The surface covered by the binder ran from a pair of strands, rich in polar and charged side chains, to a hydrophobic patch among helices, with loops around its rim. It belonged to a 4'-phosphopantetheinyl transferase from Actinomycetes, and the binder was a miniprotein of 86 residues. Nothing here was measured: every structure and outcome was computed.

Target sequence: MRETFEDADPELVLMESERAQLGRVGEERAREFATARACARAALSDIGHPPVPLLRGEHGHPDWPHGVVGSLTHCRGYRAAAVAPAAQWRAVGIDAEPHEPLPEGVLSFIASPEESALVAQLMAARRGIHWDTVLFSAKESIYKAWFAFTGERLGFGDARVVIDGSRRTFAARILAAPSTGQGRRLPRRDDGVSGRIGVSRGLVLTAVSIGWGRSSSEPPAFRDERAS

Starting binder, which served as the first lead: MKKVYRFYNPEVGLDIVLVEGEGVNATLGGKYISADIPDDIPDKEDASYALFKIAVYLRWDPELSKEDKKKVAKEILEFVEEVLSQ

This is the structural model for those sequences.
Amino acid sequence: MRETFEDADPELVLMESERAQLGRVGEERAREFATARACARAALSDIGHPPVPLLRGEHGHPDWPHGVVGSLTHCRGYRAAAVAPAAQWRAVGIDAEPHEPLPEGVLSFIASPEESALVAQLMAARRGIHWDTVLFSAKESIYKAWFAFTGERLGFGDARVVIDGSRRTFAARILAAPSTGQGRRLPRRDDGVSGRIGVSRGLVLTAVSIGWGRSSSEPPAFRDERAS
Amino acid sequence: MKKVYRFYNPEVGLDIVLVEGEGVNATLGGKYISADIPDDIPDKEDASYALFKIAVYLRWDPELSKEDKKKVAKEILEFVEEVLSQ
């Protein structure tokens, strides 16, 4: 993963095809777009992939090169990109949120009763962390990974998240039925949906990965990170 | 016809327009609200996600008073319920 708090100059970092696709936008949008692409190209370099144009695809997600899965996030002045080989992971999702409480009423709308109870327990036991926002960010990162993998969105109640506050990890169970319209790459209920939580520099950061299931070449440790 | 959902609060300059099957445009005082929101809003559930994301980002706004943040957050949640009921 590559991250920054310093926006890049769009004129210096965008490739020609990216600049052409961006068109006329406000200065803040242009810096956001350009900086995310700079982070993404640095992350591609970390896995040995050459720098390539990352054009805007469906829903504003970049068209990742063949054999690569990735996710972008931005939050105020923070920009980040995560990439991985598609042979290793079916999808990755990342999310950055302000480390602030959720607005009144939002938690009850996004969370099951069990998840709300978990958030209350975590907030009582581990003061100084807004676990309501952690849950929201975890669901955002899951949503991004799920969409990248299936081409379909999740509803607020279609993921059940369990958070391990001491390990700063989470696991998820997807309750949504796979769509018949997307064909064969749909995840199974036992696919490894797990993630990590970071709280630093005024941000909540979540990262999730979706594995290849039991027939995948993935190491077993990636599927059992929450087993301890 | 595509459904259009609009939340508009002129007291703080907040304007959110969501168009089913197209996307969301959100500004505060004429400035673009930077949120990690999908560009495509194909249904009410996606619209609700976008509105919740914007409500979270408004809590960080340094120009809104604590009272205005609370009022705007409540109004956004009421609008989400209206969108979901359609």

## Trial 1: F52I and A55G

The predicted effect of F52I and A55G on binding, judged against the starting design, was neutral, and neither was kept. In the binder's first helix, F52 had rested against target V106, F109 and F156. Isoleucine lost V106 but kept both aromatic partners, which may have sufficed. Binder position 55 only grazed target P103, with or without its methyl group.

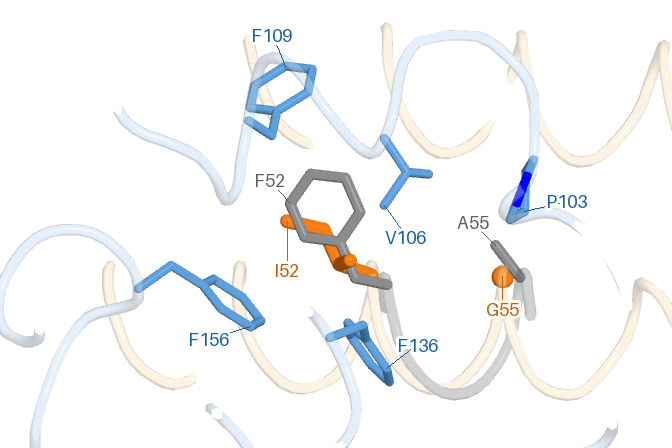
F52I and A55G near target P103, V106, F109 and F156, with old side chains gray, new ones orange and target residues blue. The close-ups each come from a single predicted structure, whose polar contacts are dashed; the text counts only contacts that most of the models share.

## Trial 2: D36W, Y49I and V56W

With D36W, Y49I and V56W swapped in, the design ended up a far weaker binder in the prediction, and could not be placed reliably. Binder D36 had formed a salt bridge with target K144, while Y49 lay against target E140 and F156, and V56 against P103 and F136. Lost charge pairing, a missing ring or crowding by tryptophan could each have contributed.

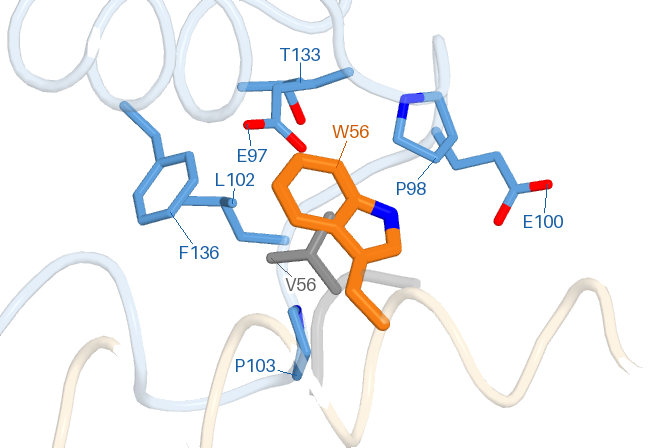
V56W among target E97, L102, P103 and F136.

## Trial 3: D39S, V56R and R59M

As for D39S, V56R and R59M, the variant was predicted to bind far worse, and its pose was uncertain. Binder D39 had touched target H59, and binder R59 had lain along target L102 and P103. Arginine at 56 brought a long, charged side chain to valine's hydrophobic site, a plausible but unisolated cause.

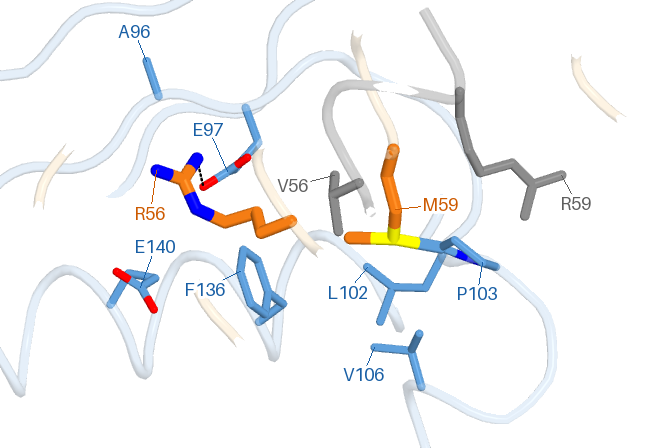
V56R and R59M near target L102, P103, V106 and F136.

## Trial 4: A35S

The A35S mutant was expected to bind much as the current lead did, and was not adopted. This binder loop alanine had no steady partner, and serine merely brushed target E32 and H74, its hydroxyl gaining no hydrogen bond. Elsewhere, binder F52 picked up target F136, while binder D46 lost its packing against target R153.

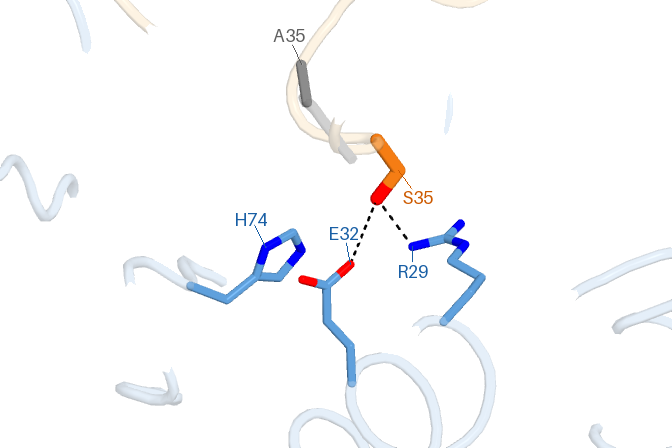
A35S near target R29, E32 and H74, with the old binder laid onto the new pose.

## Trial 5: A55F and A73I

After A55F and A73I, modelled binding moved sharply downward, leaving no dependable pose. The two alanines, in the binder's first and second helices, had each made glancing contact with target P103. Enlarging both may have overfilled the space beside that proline, though this trial could not apportion the blame.

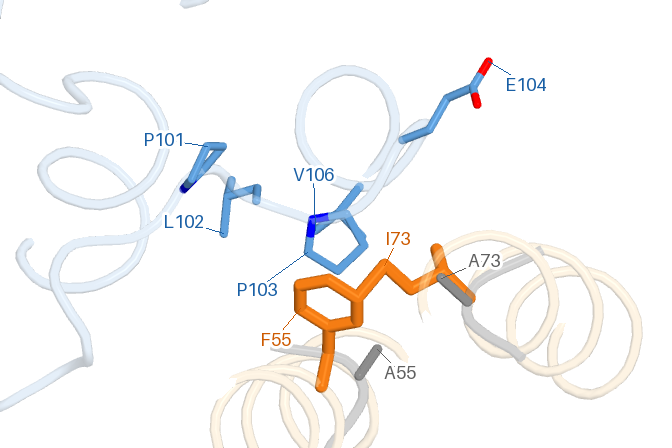
A55F and A73I near target L102, P103 and V106, with the variant laid onto the earlier pose.

## Trial 6: S34Y and D36S

In the variant with S34Y and D36S, the binder's predicted hold on the target was weaker. Binder S34 had hydrogen-bonded to target E32, and D36 had paired with target K144. No trustworthy complex emerged, so the cause could only be inferred: a bulky ring replacing a small polar group, the loss of a carboxylate, or both.

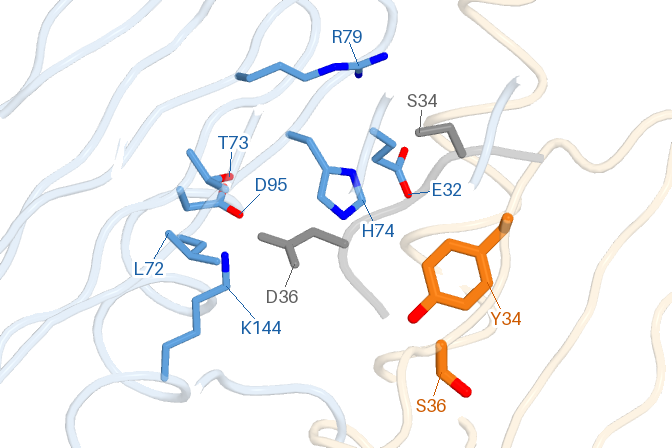
S34Y and D36S near target E32, H74, R79 and K144, with the variant superimposed on the earlier pose.

## Trial 7: D36Y

The computed effect of D36Y alone was a reduction in binding, with the binder's placement unresolved. The aspartate had sat near the like charge of target D95, yet removing that repulsion brought no net benefit. Probably its salt bridge to target K144 mattered more, or the site could not accommodate a ring.

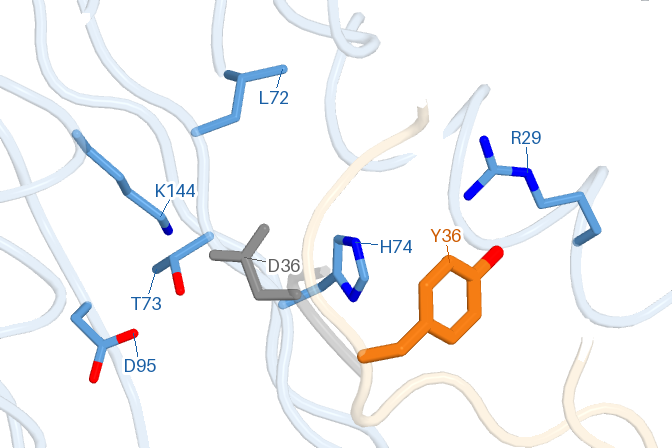
D36Y near target T73, H74, D95 and K144, with the variant laid onto the earlier pose.

## Trial 8: K31M and E45Y

Swapping in K31M and E45Y gave a far weaker predicted binder with no credible pose. Neither binder K31, in a loop, nor E45, in the first helix, had touched the target steadily, so the contacts did not explain the loss.

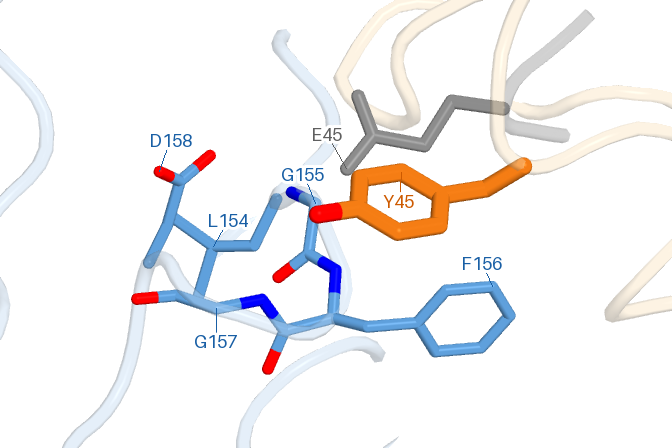
E45Y beside target L154 through D158, with the variant superimposed on the earlier pose.

## Trial 9: E45D and Y49F

As for E45D and Y49F, the binder was modelled as binding about as well as before, and the starting design remained the current lead. Binder D45 only skimmed target R153. F49 kept the tyrosine's contacts with target E140 and F156 and added Y143, suggesting that the ring mattered more than the hydroxyl. Binder F52 gained target F136, but binder K53 lost its salt bridge to target E140.

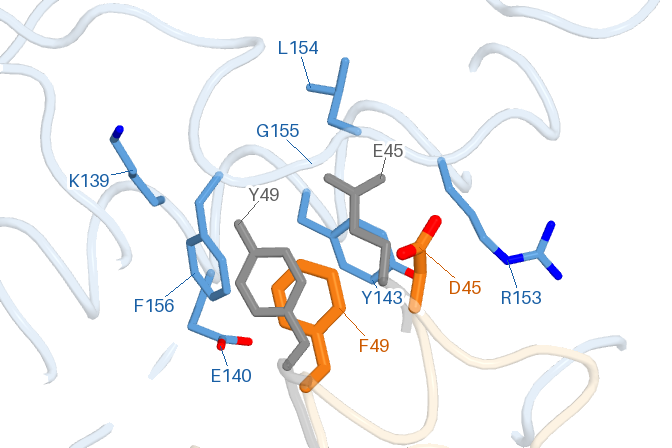
E45D and Y49F near target E140, Y143, R153 and F156.

## Trial 10: S34D

The S34D mutant was expected to bind more avidly, and became the current lead. Serine had offered a hydrogen bond to target E32. Aspartate instead formed a salt bridge with target R79, hydrogen-bonded to H74 and the backbone of R76 and G77, and nestled against C75 and R76. A compact carboxylate suits such a site, where an arginine balances its charge and backbone amides can donate to its oxygens. Its binder neighbors also gained backbone hydrogen bonds, Y32 with target E28 and A35 with target H74.

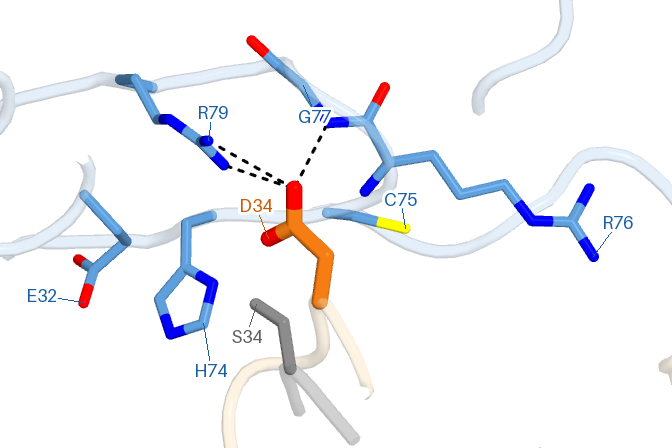
S34D among target E32, H74, R76, G77 and R79.

## Trial 11: D36A and D43H

Following D36A and D43H, computed binding fell far below that of the current lead, and no reliable pose remained. In the lead, binder D36 hydrogen-bonded to target T73 and, backbone to backbone, to H74, besides pairing with K144. Binder D43 paired with target R153. Removing both carboxylates presumably cost the loop these salt bridges.

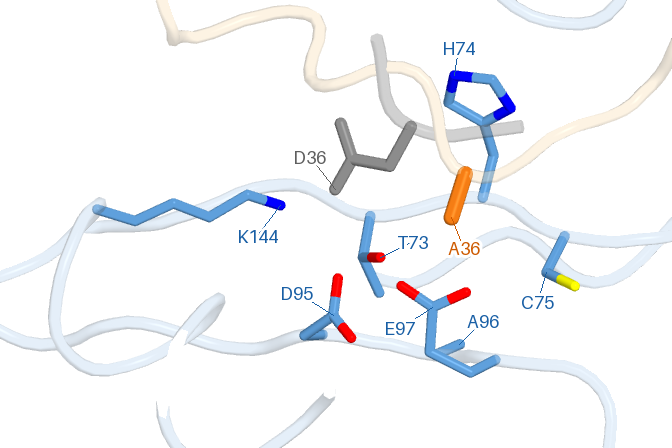
D36A near target T73, H74, D95 and K144.

## Trial 12: I37V, P42E and A73I

In the variant carrying I37V, P42E and A73I, the predicted hold was far stronger, and all three mutations passed into the current lead. Binder position 37 still had no steady partner, and E42 lay against target H59 as proline had. I73 reached target P103, which alanine had not steadily engaged. Binder D36 also gained packing against target H74, and binder Y49 against target E140 and Y143.

Isoleucine against proline was a sensible hydrophobic match, but replacing binder P42 might also have relaxed the loop, so no mutation earned sole credit. The result did suggest that A55F, or its combination with A73I, had been the trouble in trial 5.

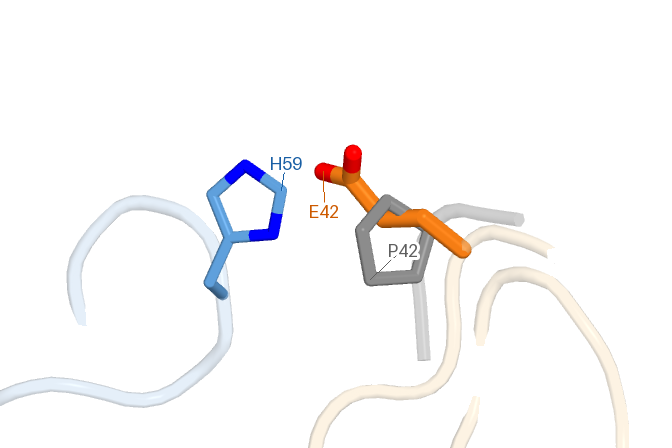
P42E beside target H59.

## Trial 13: D36N, E42I and K53L

The predicted effect of D36N, E42I and K53L was a large reduction in binding. Binder K53 had formed salt bridges with target D95, E97 and E140; leucine abandoned this acidic cluster and leaned on F136. Binder N36, similar in size to aspartate but neutral, still engaged target H74 but lost T73 and K144. I42 left target H59 and scarcely reached R153. The lost charge pairs seemed the likeliest cause, although the mutations were not separated.

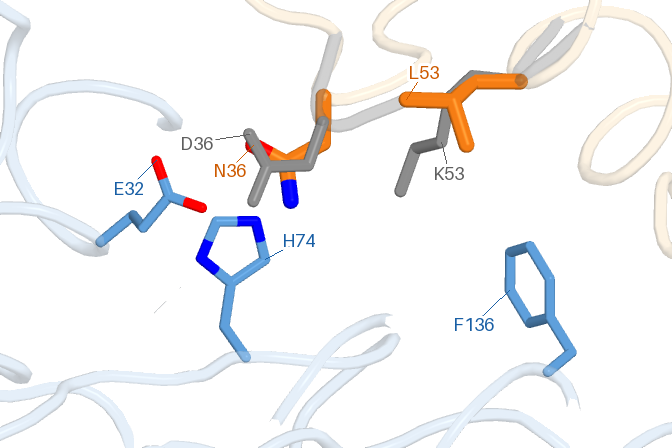
D36N and K53L near target E32, H74 and F136, with the old binder laid onto the new pose.

## Trial 14: D40V and E42N

With D40V and E42N swapped in, the design ended up a stronger predicted binder and became the current lead. Binder V40 gave up aspartate's hydrogen bond to the backbone of target H59, but lay against both H59 and G60. Binder N42 exchanged simple packing for hydrogen bonds to target H59 and the E58 backbone, while binder D39 settled against target R56 and G60. The closer fit to this target loop apparently outweighed the loss of backbone hydrogen bonds from binder residues 34 to 36.

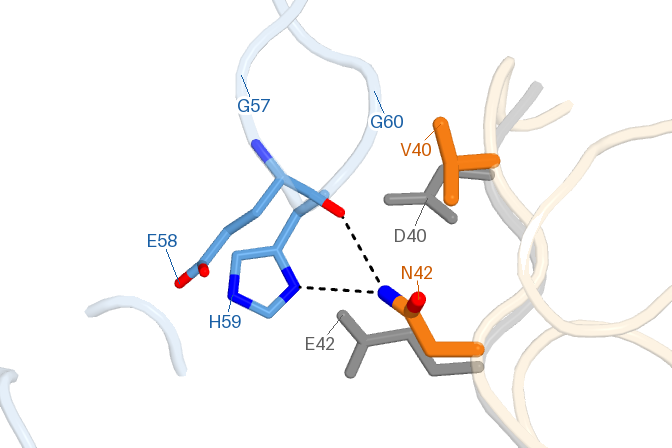
D40V and E42N along target G57, E58, H59 and G60.

## Trial 15: K3R, D39N and W60S

As for K3R, D39N and W60S, the variant was predicted to bind worse and was set aside. Binder position 3 had no steady contact either way. N39 hydrogen-bonded to the backbone of target G60 but forfeited aspartate's salt bridge with R29 and contact with R56. Binder S60 still touched target P98, but traded tryptophan's packing against R76 for a backbone hydrogen bond. Lost charge or lost aromatic surface could have been responsible, and binder Y32 and D34 shed contacts too.

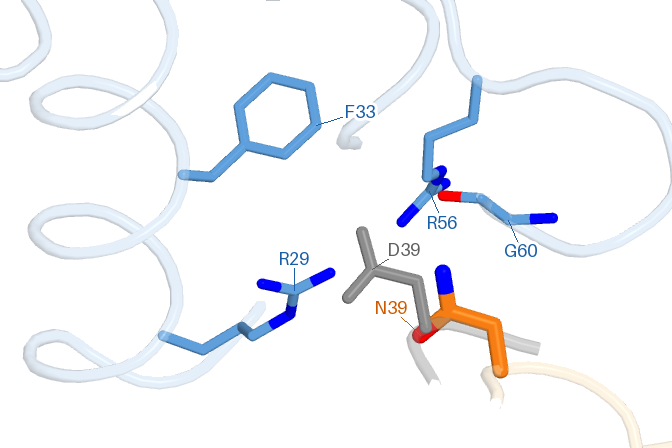
D39N near target R29, F33, R56 and G60.

## The best design and what the target favored

The best design was that of trial 14, predicted to bind far better than the start, from which it differed by S34D, I37V, D40V, P42N and A73I. Its interface was modelled with confidence.

Final sequence: MKKVYRFYNPEVGLDIVLVEGEGVNATLGGKYIDADVPDVINDKEDASYALFKIAVYLRWDPELSKEDKKKVIKEILEFVEEVLSQ

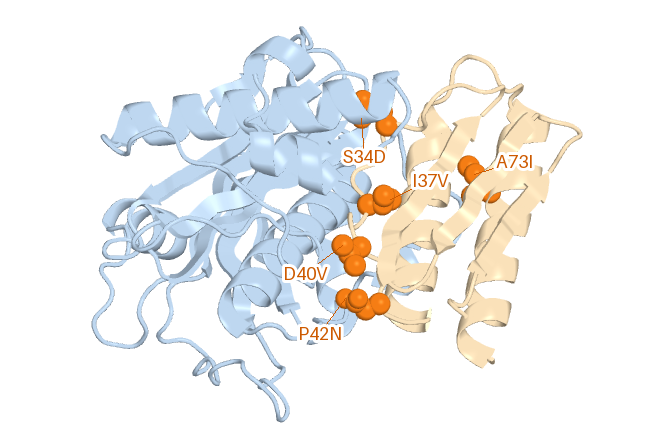
The whole final complex, with the target pale blue, the binder pale orange and side chains that differ from the start as orange spheres.

The predictions favored a binder loop with carboxylates facing the target's basic residues: D34 at R79, D36 at K144, D39 at R29 and D43 at R153. Single mutations supported the first two, whereas the others were changed only in combination. Against the target loop from E58 to G60, the preferred pair was a small hydrophobic V40 and a hydrogen-bonding N42.

In the binder's helices, the predictions favored a positive K53 facing target D95, E97 and E140, flanked by nonpolar surface: an aromatic ring at 49, phenylalanine or isoleucine at 52, and a compact valine at 56. Binder R59, W60 and I73 completed the cover around target P98 and P103, though these helix preferences all rested on combined mutations. The changes to avoid, on the same predictions, were those found in the weaker variants: any tested replacement of binder D36, bulky residues at 34, 55 or 56, loss of the charge at 53, and the unexplained pairing of K31M with E45Y.